The target is a protein from Alphaproteobacteria annotated as "Transposase InsO and inactivated derivatives", possibly a single domain of it, and the binder is a 122-residue nanobody. All structures and binding outcomes here are computed predictions, not measurements.

Target sequence: MRKRGGRKRALGTRRPLALPSRPGERWSLDFVSDAFTDGRRFRVLAVVDDFTRECLCLVADTSLSGARLARELDSLIAKRGKPRTIVSDNGTEMTSMAILKWCQETKVEWHYIAPGKPMQNGFVESFNGSFRDECLNETLFSTLTQARTAITAWKEDYNRNRPHSSLGNITPSEFAMKMAMEKQAA

Starting nanobody: EVQLVESGGGVVQPGGSLRLSCAASGFTFPILVMYWYRQAAGIERELIASILSDGTASFVDSVKGRFTISRDNSENTMYLQMNSLRAEDTGLYYCASIAEPSGSDFVLETIWGQGTLVTVSS

The two are predicted to dock like this:
């Protein structure tokens, strides 16, 4: 039985974050910042499945607190089922009492990446780069509604029409469907 | 080695006060957030309070207005001032934080202290 408190890592060994072996096992999340044409700022909550590369949600708003994050995660779980693990940086929202209480209630394991270090697999950073370059930087937004419309369209295009070499040159949605069919056939 | 050590627990009458301390050592980066949990007999630990490095504090409703939290970053110590104590506040009080385990550069985990016992009894 493994003990908390760092027992297996004591000999200077890095504690790598376990890579997922199936869909829905581990989600990664982050916030991506942008601004409207009048200078007001907004952020986008991004949640991705680390195995299928699927973008599970992109929620844009001018205020995204820890309590709001918990509500969005509840909504996502209702649609997709509960992951075993969520990975993020240790930002204020992710370390808030709302999220810690949420973790106690749901029993989801929340893993934090050390400041200044990349995530183990790096996918969410690559995803955010593509999202920023292809969606946010391509459009000047004057309203939150306009931003949400563009972001929703980009998410659908990404999941359904974007082949990934890491997935064998199929889209995240195709890969997720393939994995679900293989699970049923087993 | 990352360690959290609680102190200040004891026996107090209802309506009384206690001040708990949590001394932190071995962190390789600024301590971003520290927490207080409590555990009554036969119950899971519950989160009761948090404090960020800038002093921003948060509390659950059951202790709001009675407890205050502060930290001294120069001493790497967090304090929990508990006033107007009630019998239901009896329990083992833990401090916790999110820290890099010894020998790891990538993943943080929750680090726990040993706990300090608070008993509120008439």
């Amino acid at each position: 039985m493994r003990k908390r408190g760092g027992r297996k890592r004591a000999l200077g060994t890095r504690r790598p974050l376990a890579l997922p072996s199936r869909p829905g096992e581990r989600w990664s999340l982050d916030f991506v910042s942008d601004a409207f044409t009048d200078g007001r700022r907004f952020r986008v909550l991004a949640v991705v499945d680390d195995f299928t590369r699927e973008c599970l949600c992109l929620v844009a708003d001018t205020s995204l607190s820890g309590a709001r994050l918990a509500r969005e995660l509840d909504s996502l779980i209702a649609k997709r089922g509960k992951p075993r693990t969520i990975v993020s940086d240790n930002g204020t929202e992710m370390t808030s009492m709302a999220i810690l209480k949420w973790c106690q209630e749901t029993k989801v394991e929340w893993h934090y990446i050390a400041p200044g270090k990349p995530m183990q697999n790096g996918f969410v950073e690559s995803f955010n780069g593509s999202f920023r370059d292809e969606c946010l930087n391509e459009t000047l937004f004057s309203t939150l509604t306009q931003a949400r419309t563009a972001i929703t369209a980009w998410k659908e295009d990404y999941n359904r029409n974007r082949p990934h070499s890491s997935l064998g040159n199929i889209t995240p949605s195709e890969f997720a469907m393939k994995m679900a069919m293989e699970k049923q056939a087993a | 080695e990352v360690q959290l050590v609680e102190s200040g627990g004891g026996v107090v009458q209802p309506g009384g006060s206690l001040r708990l301390s949590c001394a932190a050592s071995g962190f390789t980066f600024p301590i971003l957030v520290m927490y207080w949990y409590r555990q009554a007999a036969g119950i899971e630990r519950e989160l009761i309070a948090s404090i960020l490095s800038d002093g921003t504090a948060s509390f659950v409703d059951s202790v709001k207005g009675r407890f205050t939290i502060s930290r001294d970053n120069s001493e790497n110590t967090m304090y929990l001032q508990m006033n107007s104590l009630r019998a239901e506040d009896t329990g083992l009080y833990y401090c916790a934080s999110i820290a890099e385990p010894s020998g790891s550069d990538f993943v943080l985990e929750t680090i726990w202290g040993q706990g300090t016992l608070v008993t509120v009894s008439s």

Residues are numbered sequentially along each chain, not by an antibody scheme. The nanobody's CDR3 loop lies along target residues 112 to 118, making backbone hydrogen bonds to Tyr112 and Ala114, and reaches the target loop containing Arg14. CDR1, CDR2 and nearby framework residues cover a helical patch formed by the target's Thr95, Met97 and Leu100.

Each trial mutates the parent sequence, meaning the best design so far, and is compared with it.

## Trial 1: Ser50 to Leu

Ser50 in CDR2 rests against the target's Met97. Does mutating it to Leu reduce affinity?

Prediction: Yes, it reduces it. The variant has no reliable modelled position on the target. Leucine usually suits methionine, but may lack room here.

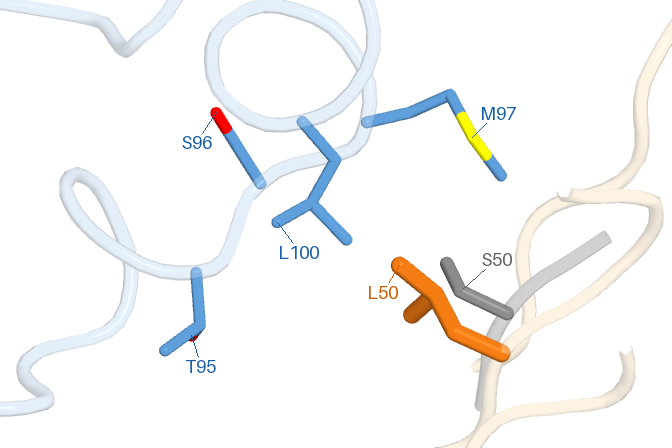
Ser50 to Leu near target Met97 and Leu100, with the old side chain gray, the new one orange and target residues blue. Dashes in these pictures mark polar contacts in a single prediction; only those that persist from model to model count as bonds in the text.

## Trial 2: Leu108 to Trp

Leu108 in CDR3 nestles among the target's Asn90, Tyr112, Ile113 and Ala114, bonding backbone to backbone with Tyr112. Does Trp here help or harm binding?

Prediction: It harms it. No convincing complex emerges, perhaps because the bulky indole pushes the paired backbones apart.

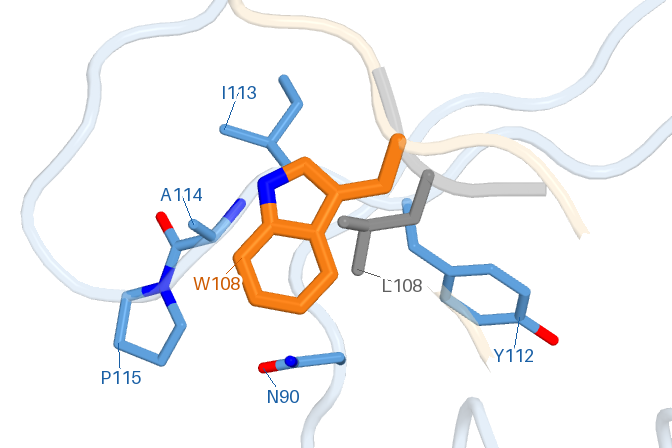
Leu108 to Trp among target Asn90, Tyr112, Ile113 and Ala114.

## Trial 3: Phe106 to Glu

Phe106 in CDR3 touches the target's Arg14, Lys117 and Pro118, and shares a backbone hydrogen bond with Ala114. Weaker or stronger with Glu?

Prediction: Weaker. The binder's placement becomes uncertain. Despite their positive charges, these neighbors may prefer a broad ring against their hydrocarbon portions to an acid.

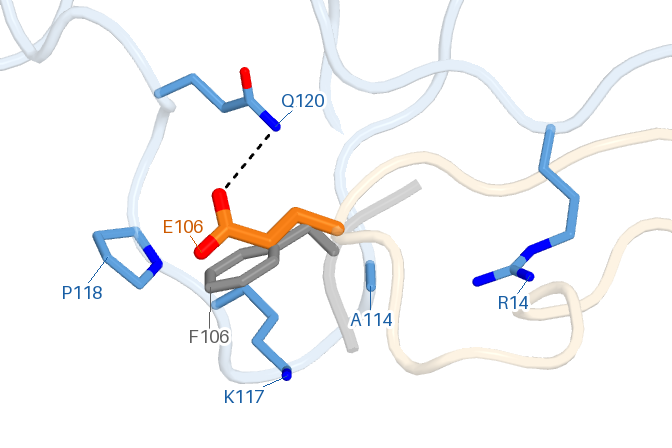
Phe106 to Glu beside target Arg14, Lys117 and Pro118.

## Trial 4: Leu32 to Tyr and Ser104 to Trp

Leu32 in CDR1 contacts the target's Asn90, while Ser104 in CDR3 grazes its Thr13, Arg14 and Arg15. Is the variant with Tyr32 and Trp104 an improvement?

Prediction: Yes, an improvement, and both mutations enter the parent sequence. Tyr32 meets the target's Pro115, while Trp104 finds no consistent partner. The binder's Ile98 also trades target Thr95 for Leu100. Aromatic rings stack well on proline, which could explain the gain, but neither mutation is tested alone.

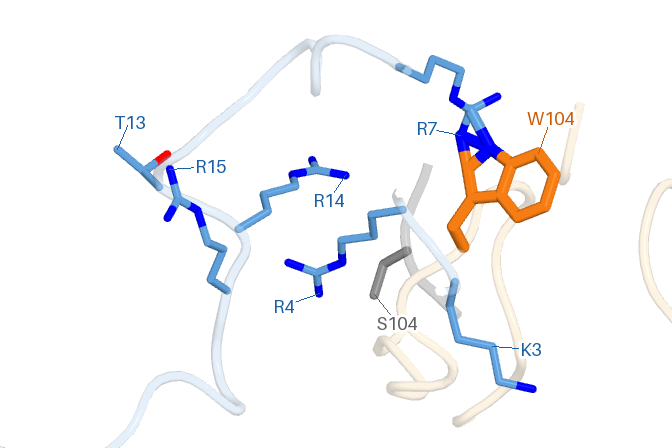
Ser104 to Trp near target Thr13, Arg14 and Arg15.

## Trial 5: Leu108 to Tyr

Leu108 still sits between the target's Asn90 and the strand carrying Tyr112. Does mutating it to Tyr weaken binding?

Prediction: Yes, severely. As with Trp, no dependable binding arrangement appears, suggesting that an aromatic ring does not fit this space.

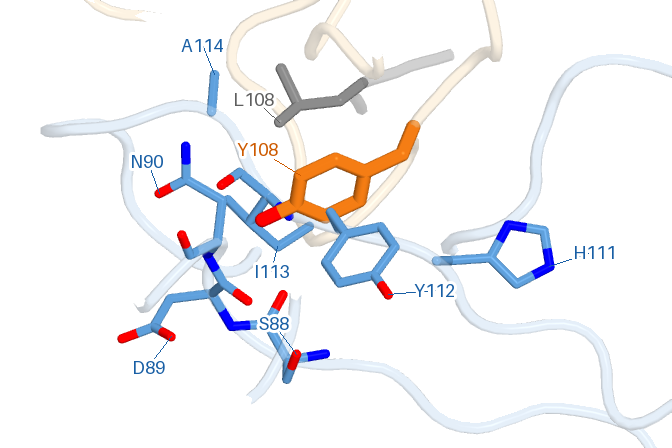
Leu108 to Tyr, overlaid on the parent's pose, near target Asn90 and Tyr112.

## Trial 6: Tyr35 to Lys and Ser58 to Gly

Tyr35 in CDR1 hydrogen bonds to the backbone of target Thr95 and leans on Leu100. Ser58 in CDR2 touches target Met97. Do Lys35 and Gly58 together reduce affinity?

Prediction: Yes, sharply. The new contacts cannot be placed reliably. Lysine removes an aromatic surface and glycine may loosen the backbone, but this pair cannot separate those effects.

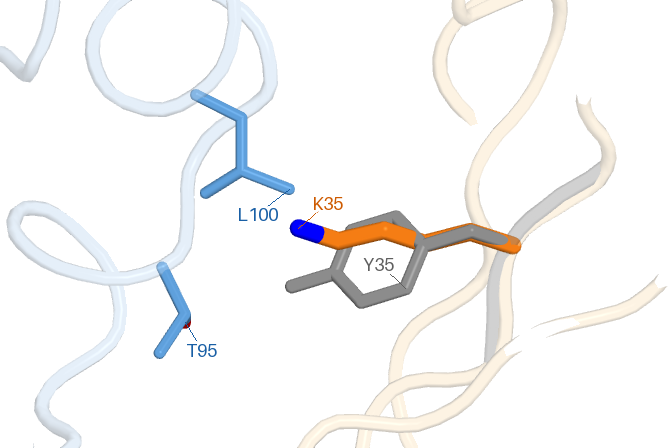
Tyr35 to Lys, overlaid on the parent's pose, with target Thr95 and Leu100.

## Trial 7: Trp104 to Asn and Asp105 to Pro

In the parent's CDR3, Trp104 has no stable target contact and Asp105 only brushes the target's Arg14. Does changing them to Asn and Pro help or harm binding?

Prediction: It harms it greatly. The binder finds no clear seat. Proline may restrict the loop to an unsuitable shape, though losing the tryptophan could also matter.

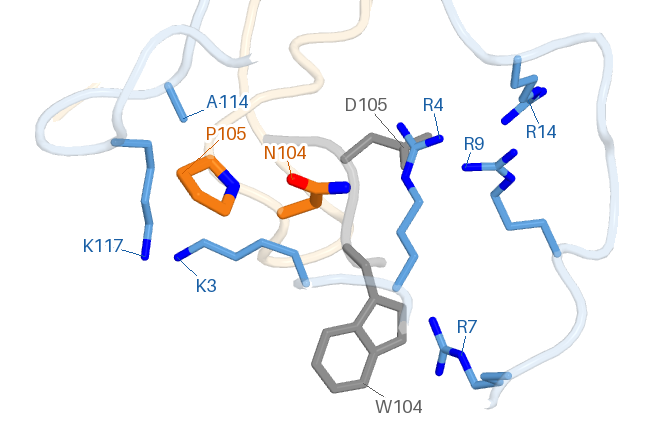
Trp104 to Asn and Asp105 to Pro, overlaid on the parent's pose, near target Arg14 and Lys117.

## Trial 8: Leu52 to Val and Leu108 to Thr

Leu52 in CDR2 contacts the target's Thr92, and Leu108 lies against its Tyr112 strand. Weaker or stronger with Val52 and Thr108?

Prediction: Much weaker. No trustworthy complex results. Both replacements are shorter and branch closer to the backbone, so either might leave a gap in the packing.

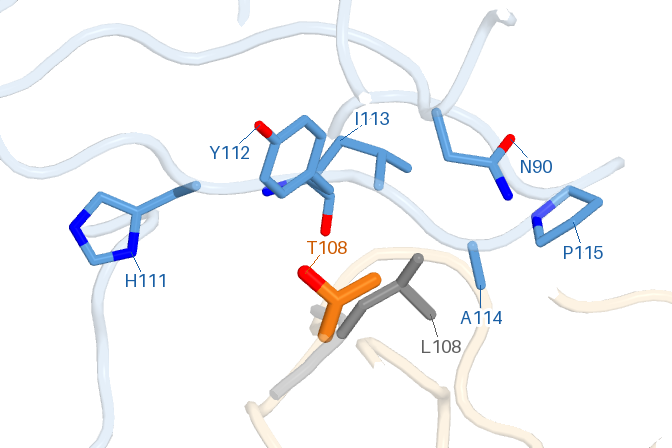
Leu108 to Thr, overlaid on the parent's pose, among target Asn90, Tyr112 and Ala114.

## Trial 9: Tyr35 to Lys

Tyr35, which links the target's Thr95 and Leu100, now changes alone. Is the Lys variant an improvement over the parent sequence?

Prediction: No, it's a large step backward. This mutation is enough to leave the binder's position unresolved. A flexible, charged chain probably cannot replace a ring that both covers leucine and aims a hydroxyl at the target's backbone.

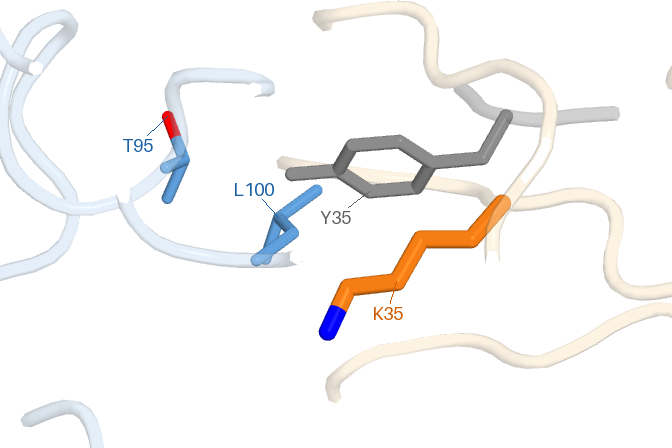
Tyr35 to Lys beside target Thr95 and Leu100.

## Trial 10: Val107 to Arg

Val107 in CDR3 makes a hydrophobic contact with the target's Leu17. Does mutating it to Arg weaken binding?

Prediction: Yes, by a wide margin. The model settles on no reliable arrangement. Arginine brings positive charge toward an already arginine-rich target loop, so repulsion is plausible.

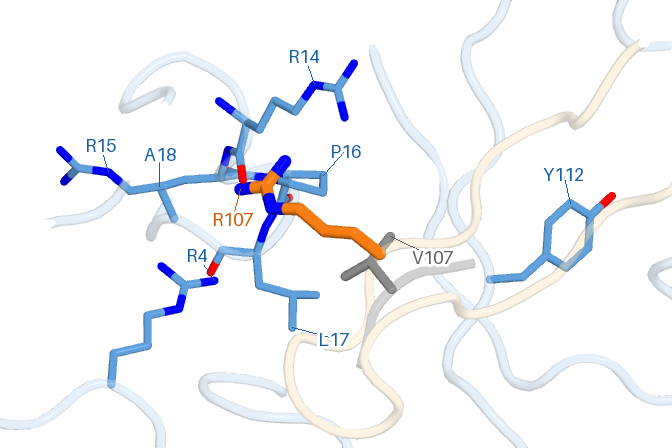
Val107 to Arg, overlaid on the parent's pose, near target Arg14, Arg15 and Leu17.

## Trial 11: Ser50 to Phe

The binder's small Ser50 remains next to the target's Met97. Does Phe in its place reduce affinity?

Prediction: Yes, it reduces it greatly. The binding geometry is uncertain, but the result echoes leucine: crowding probably outweighs any hydrophobic benefit.

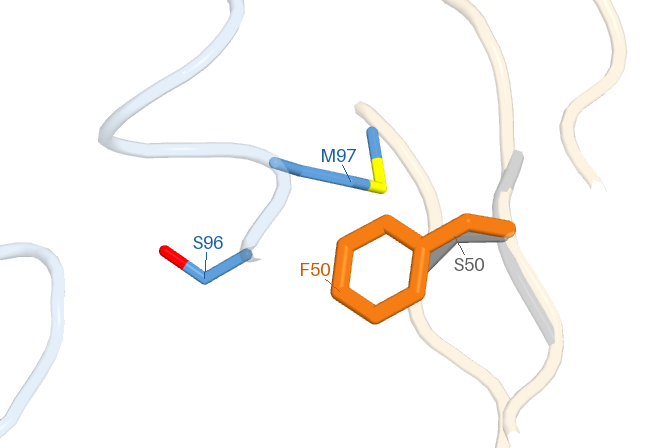
Ser50 to Phe, overlaid on the parent's pose, beside target Ser96 and Met97.

## Trial 12: Ser50 to Lys

The same serine, facing target Met97, becomes a long, flexible lysine. Does that help or harm binding?

Prediction: It harms it badly, again leaving no credible placement. Aliphatic, aromatic and charged replacements all lose, which points to size as their shared problem.

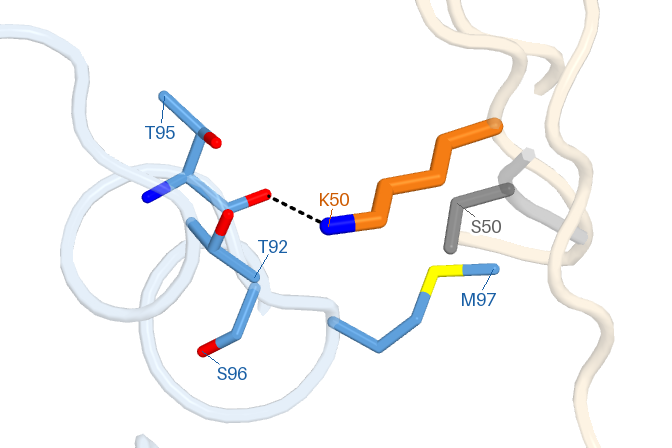
Ser50 to Lys near target Thr92, Thr95 and Met97.

## Trial 13: Ile31 to Asn

Ile31 in CDR1 makes only glancing contact with the target's Pro115. Weaker or stronger with Asn?

Prediction: Stronger, and the mutation is carried forward. Asn31 has no lasting target contact, so the contacts do not explain the gain.

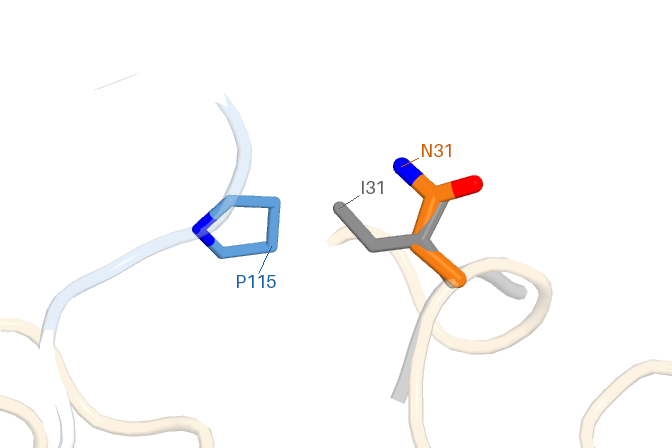
Ile31 to Asn near target Pro115.

## Trial 14: Ser58 to Asp

Ser58 in CDR2 lies against the target's Met97. Is the Asp variant an improvement over the parent sequence?

Prediction: Yes, an improvement, and Asp58 is kept. It touches the same methionine, with no new partner to account for the difference. Its charge or an effect on local shape might contribute.

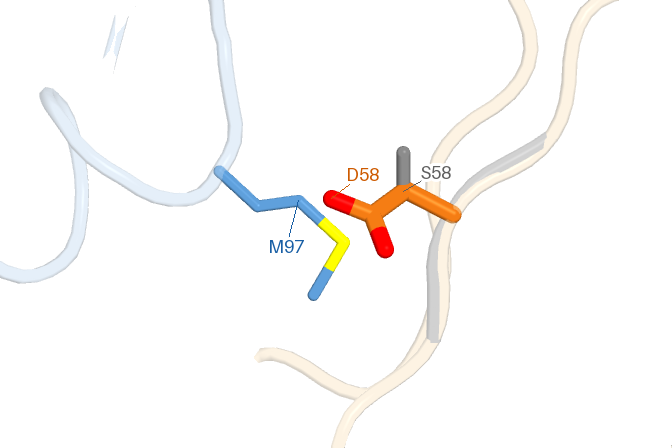
Ser58 to Asp beside target Met97, with the previous binder overlaid on the new pose.

## Trial 15: Asn31 to Ile and Ser102 to Asp

Neither Asn31 in CDR1 nor Ser102 in CDR3 consistently touches the target. Does restoring Ile31 while introducing Asp102 weaken binding?

Prediction: No, binding looks about the same, and the parent sequence stays. The binder shifts, with Ile31 grazing target Pro115 and Asp102 grazing target Arg14. A weak charge attraction might offset the loss of Asn31, but Asp102 is not tested separately.

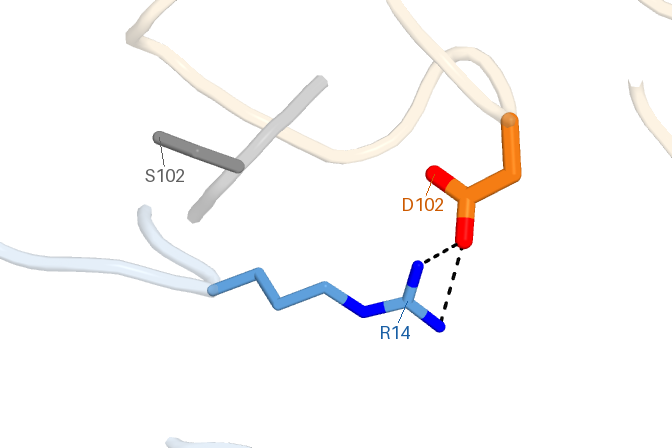
Ser102 to Asp near target Arg14, with the parent overlaid on the new pose.

## Trial 16: Val107 to Trp and Leu108 to Ile

Val107 now touches the target's Leu17 and His111, while Leu108 holds its place along the Tyr112 strand. Do Trp107 and Ile108 reduce affinity?

Prediction: Yes, substantially. The binder moves, and Trp107 adds contacts with target Pro16, Val87, Tyr112 and Ile113, plus a hydrogen bond to Arg15's backbone. Ile108 keeps leucine's partners and adds target Pro115. This broader contact may come with strain from either mutation.

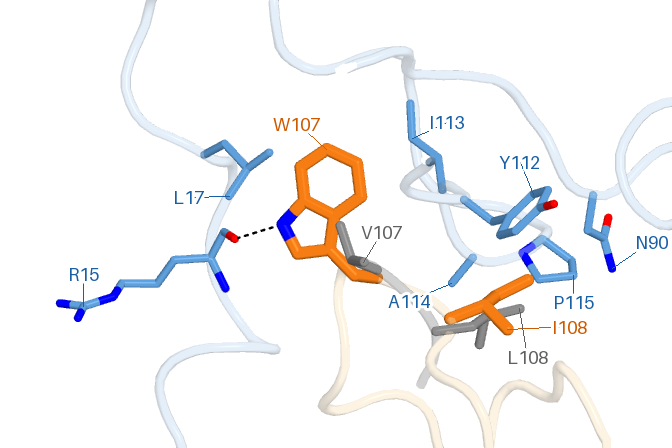
Val107 to Trp and Leu108 to Ile near target Arg15, Leu17 and Tyr112.

## Trial 17: Leu108 to Ile

Here only Leu108 changes, amid the target's Asn90, Tyr112, Ile113 and Ala114. Does its isomer, Ile, help or harm binding?

Prediction: It harms it greatly. Ile108 retains those partners and the backbone hydrogen bond, but the binder shifts and its Ile98 picks up target Asn90 and Thr95. The contacts offer no clear cause. Branching next to the backbone may disturb a fit that depends on leucine's exact shape.

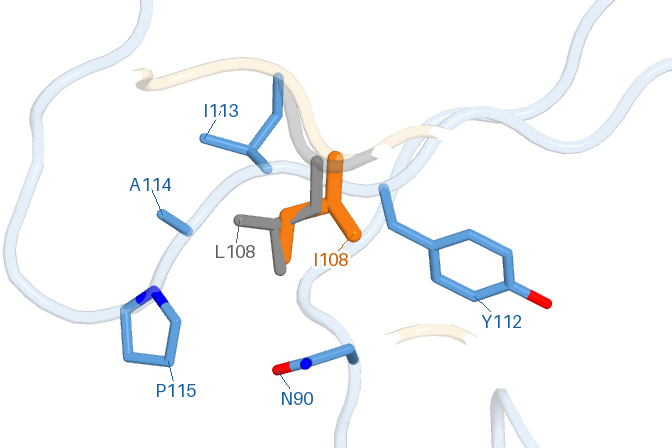
Leu108 to Ile among target Asn90, Tyr112, Ile113 and Ala114.

## Trial 18: Asp58 to Gln

Asp58 in CDR2 rests on the target's Met97. Weaker or stronger with the longer, neutral Gln?

Prediction: Much weaker. Gln58 still touches that methionine, so the contact alone explains little. Since Asp also outperforms Ser, a short, negatively charged side chain may be the preference.

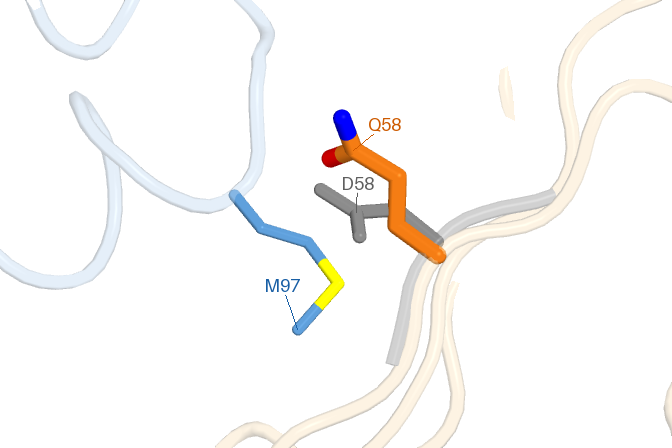
Asp58 to Gln beside target Met97.

## The final design

The best design is the one from trial 14, combining Ile31 to Asn, Leu32 to Tyr, Ser58 to Asp and Ser104 to Trp. It is predicted to bind far better than the start, with moderate confidence in the interface. In this complex, Trp104 lies against the target's Arg15 and Pro16, while Asp105 hydrogen bonds to the target's backbone at Arg15 and Leu17.

Final sequence: EVQLVESGGGVVQPGGSLRLSCAASGFTFPNYVMYWYRQAAGIERELIASILSDGTADFVDSVKGRFTISRDNSENTMYLQMNSLRAEDTGLYYCASIAEPSGWDFVLETIWGQGTLVTVSS

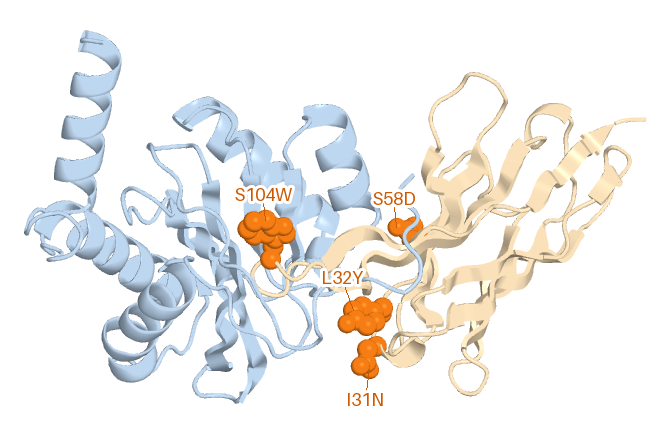
The whole final complex, with the target pale blue, the binder pale orange and side chains that differ from the start as orange spheres.

## What this target wants

The predictions favor a CDR3 that pairs its backbone with the target's Tyr112 and Ala114, presenting an aromatic ring at 106, a compact hydrophobic residue at 107 and specifically leucine at 108. Over the helical patch, they favor a binder with Tyr35 reaching target Thr95 and Leu100, and with a small residue at 50 and Asp58 around target Met97. Polar Asn31 is preferred at the edge, and Tyr32 and Trp104 are favored as a pair.

They argue against bulk at binder position 50, Gln at 58, Lys at 35, Glu at 106, Arg at 107, and Asn104 combined with Pro105. At 108, even a conservative swap that preserves the contacts carries a large predicted cost.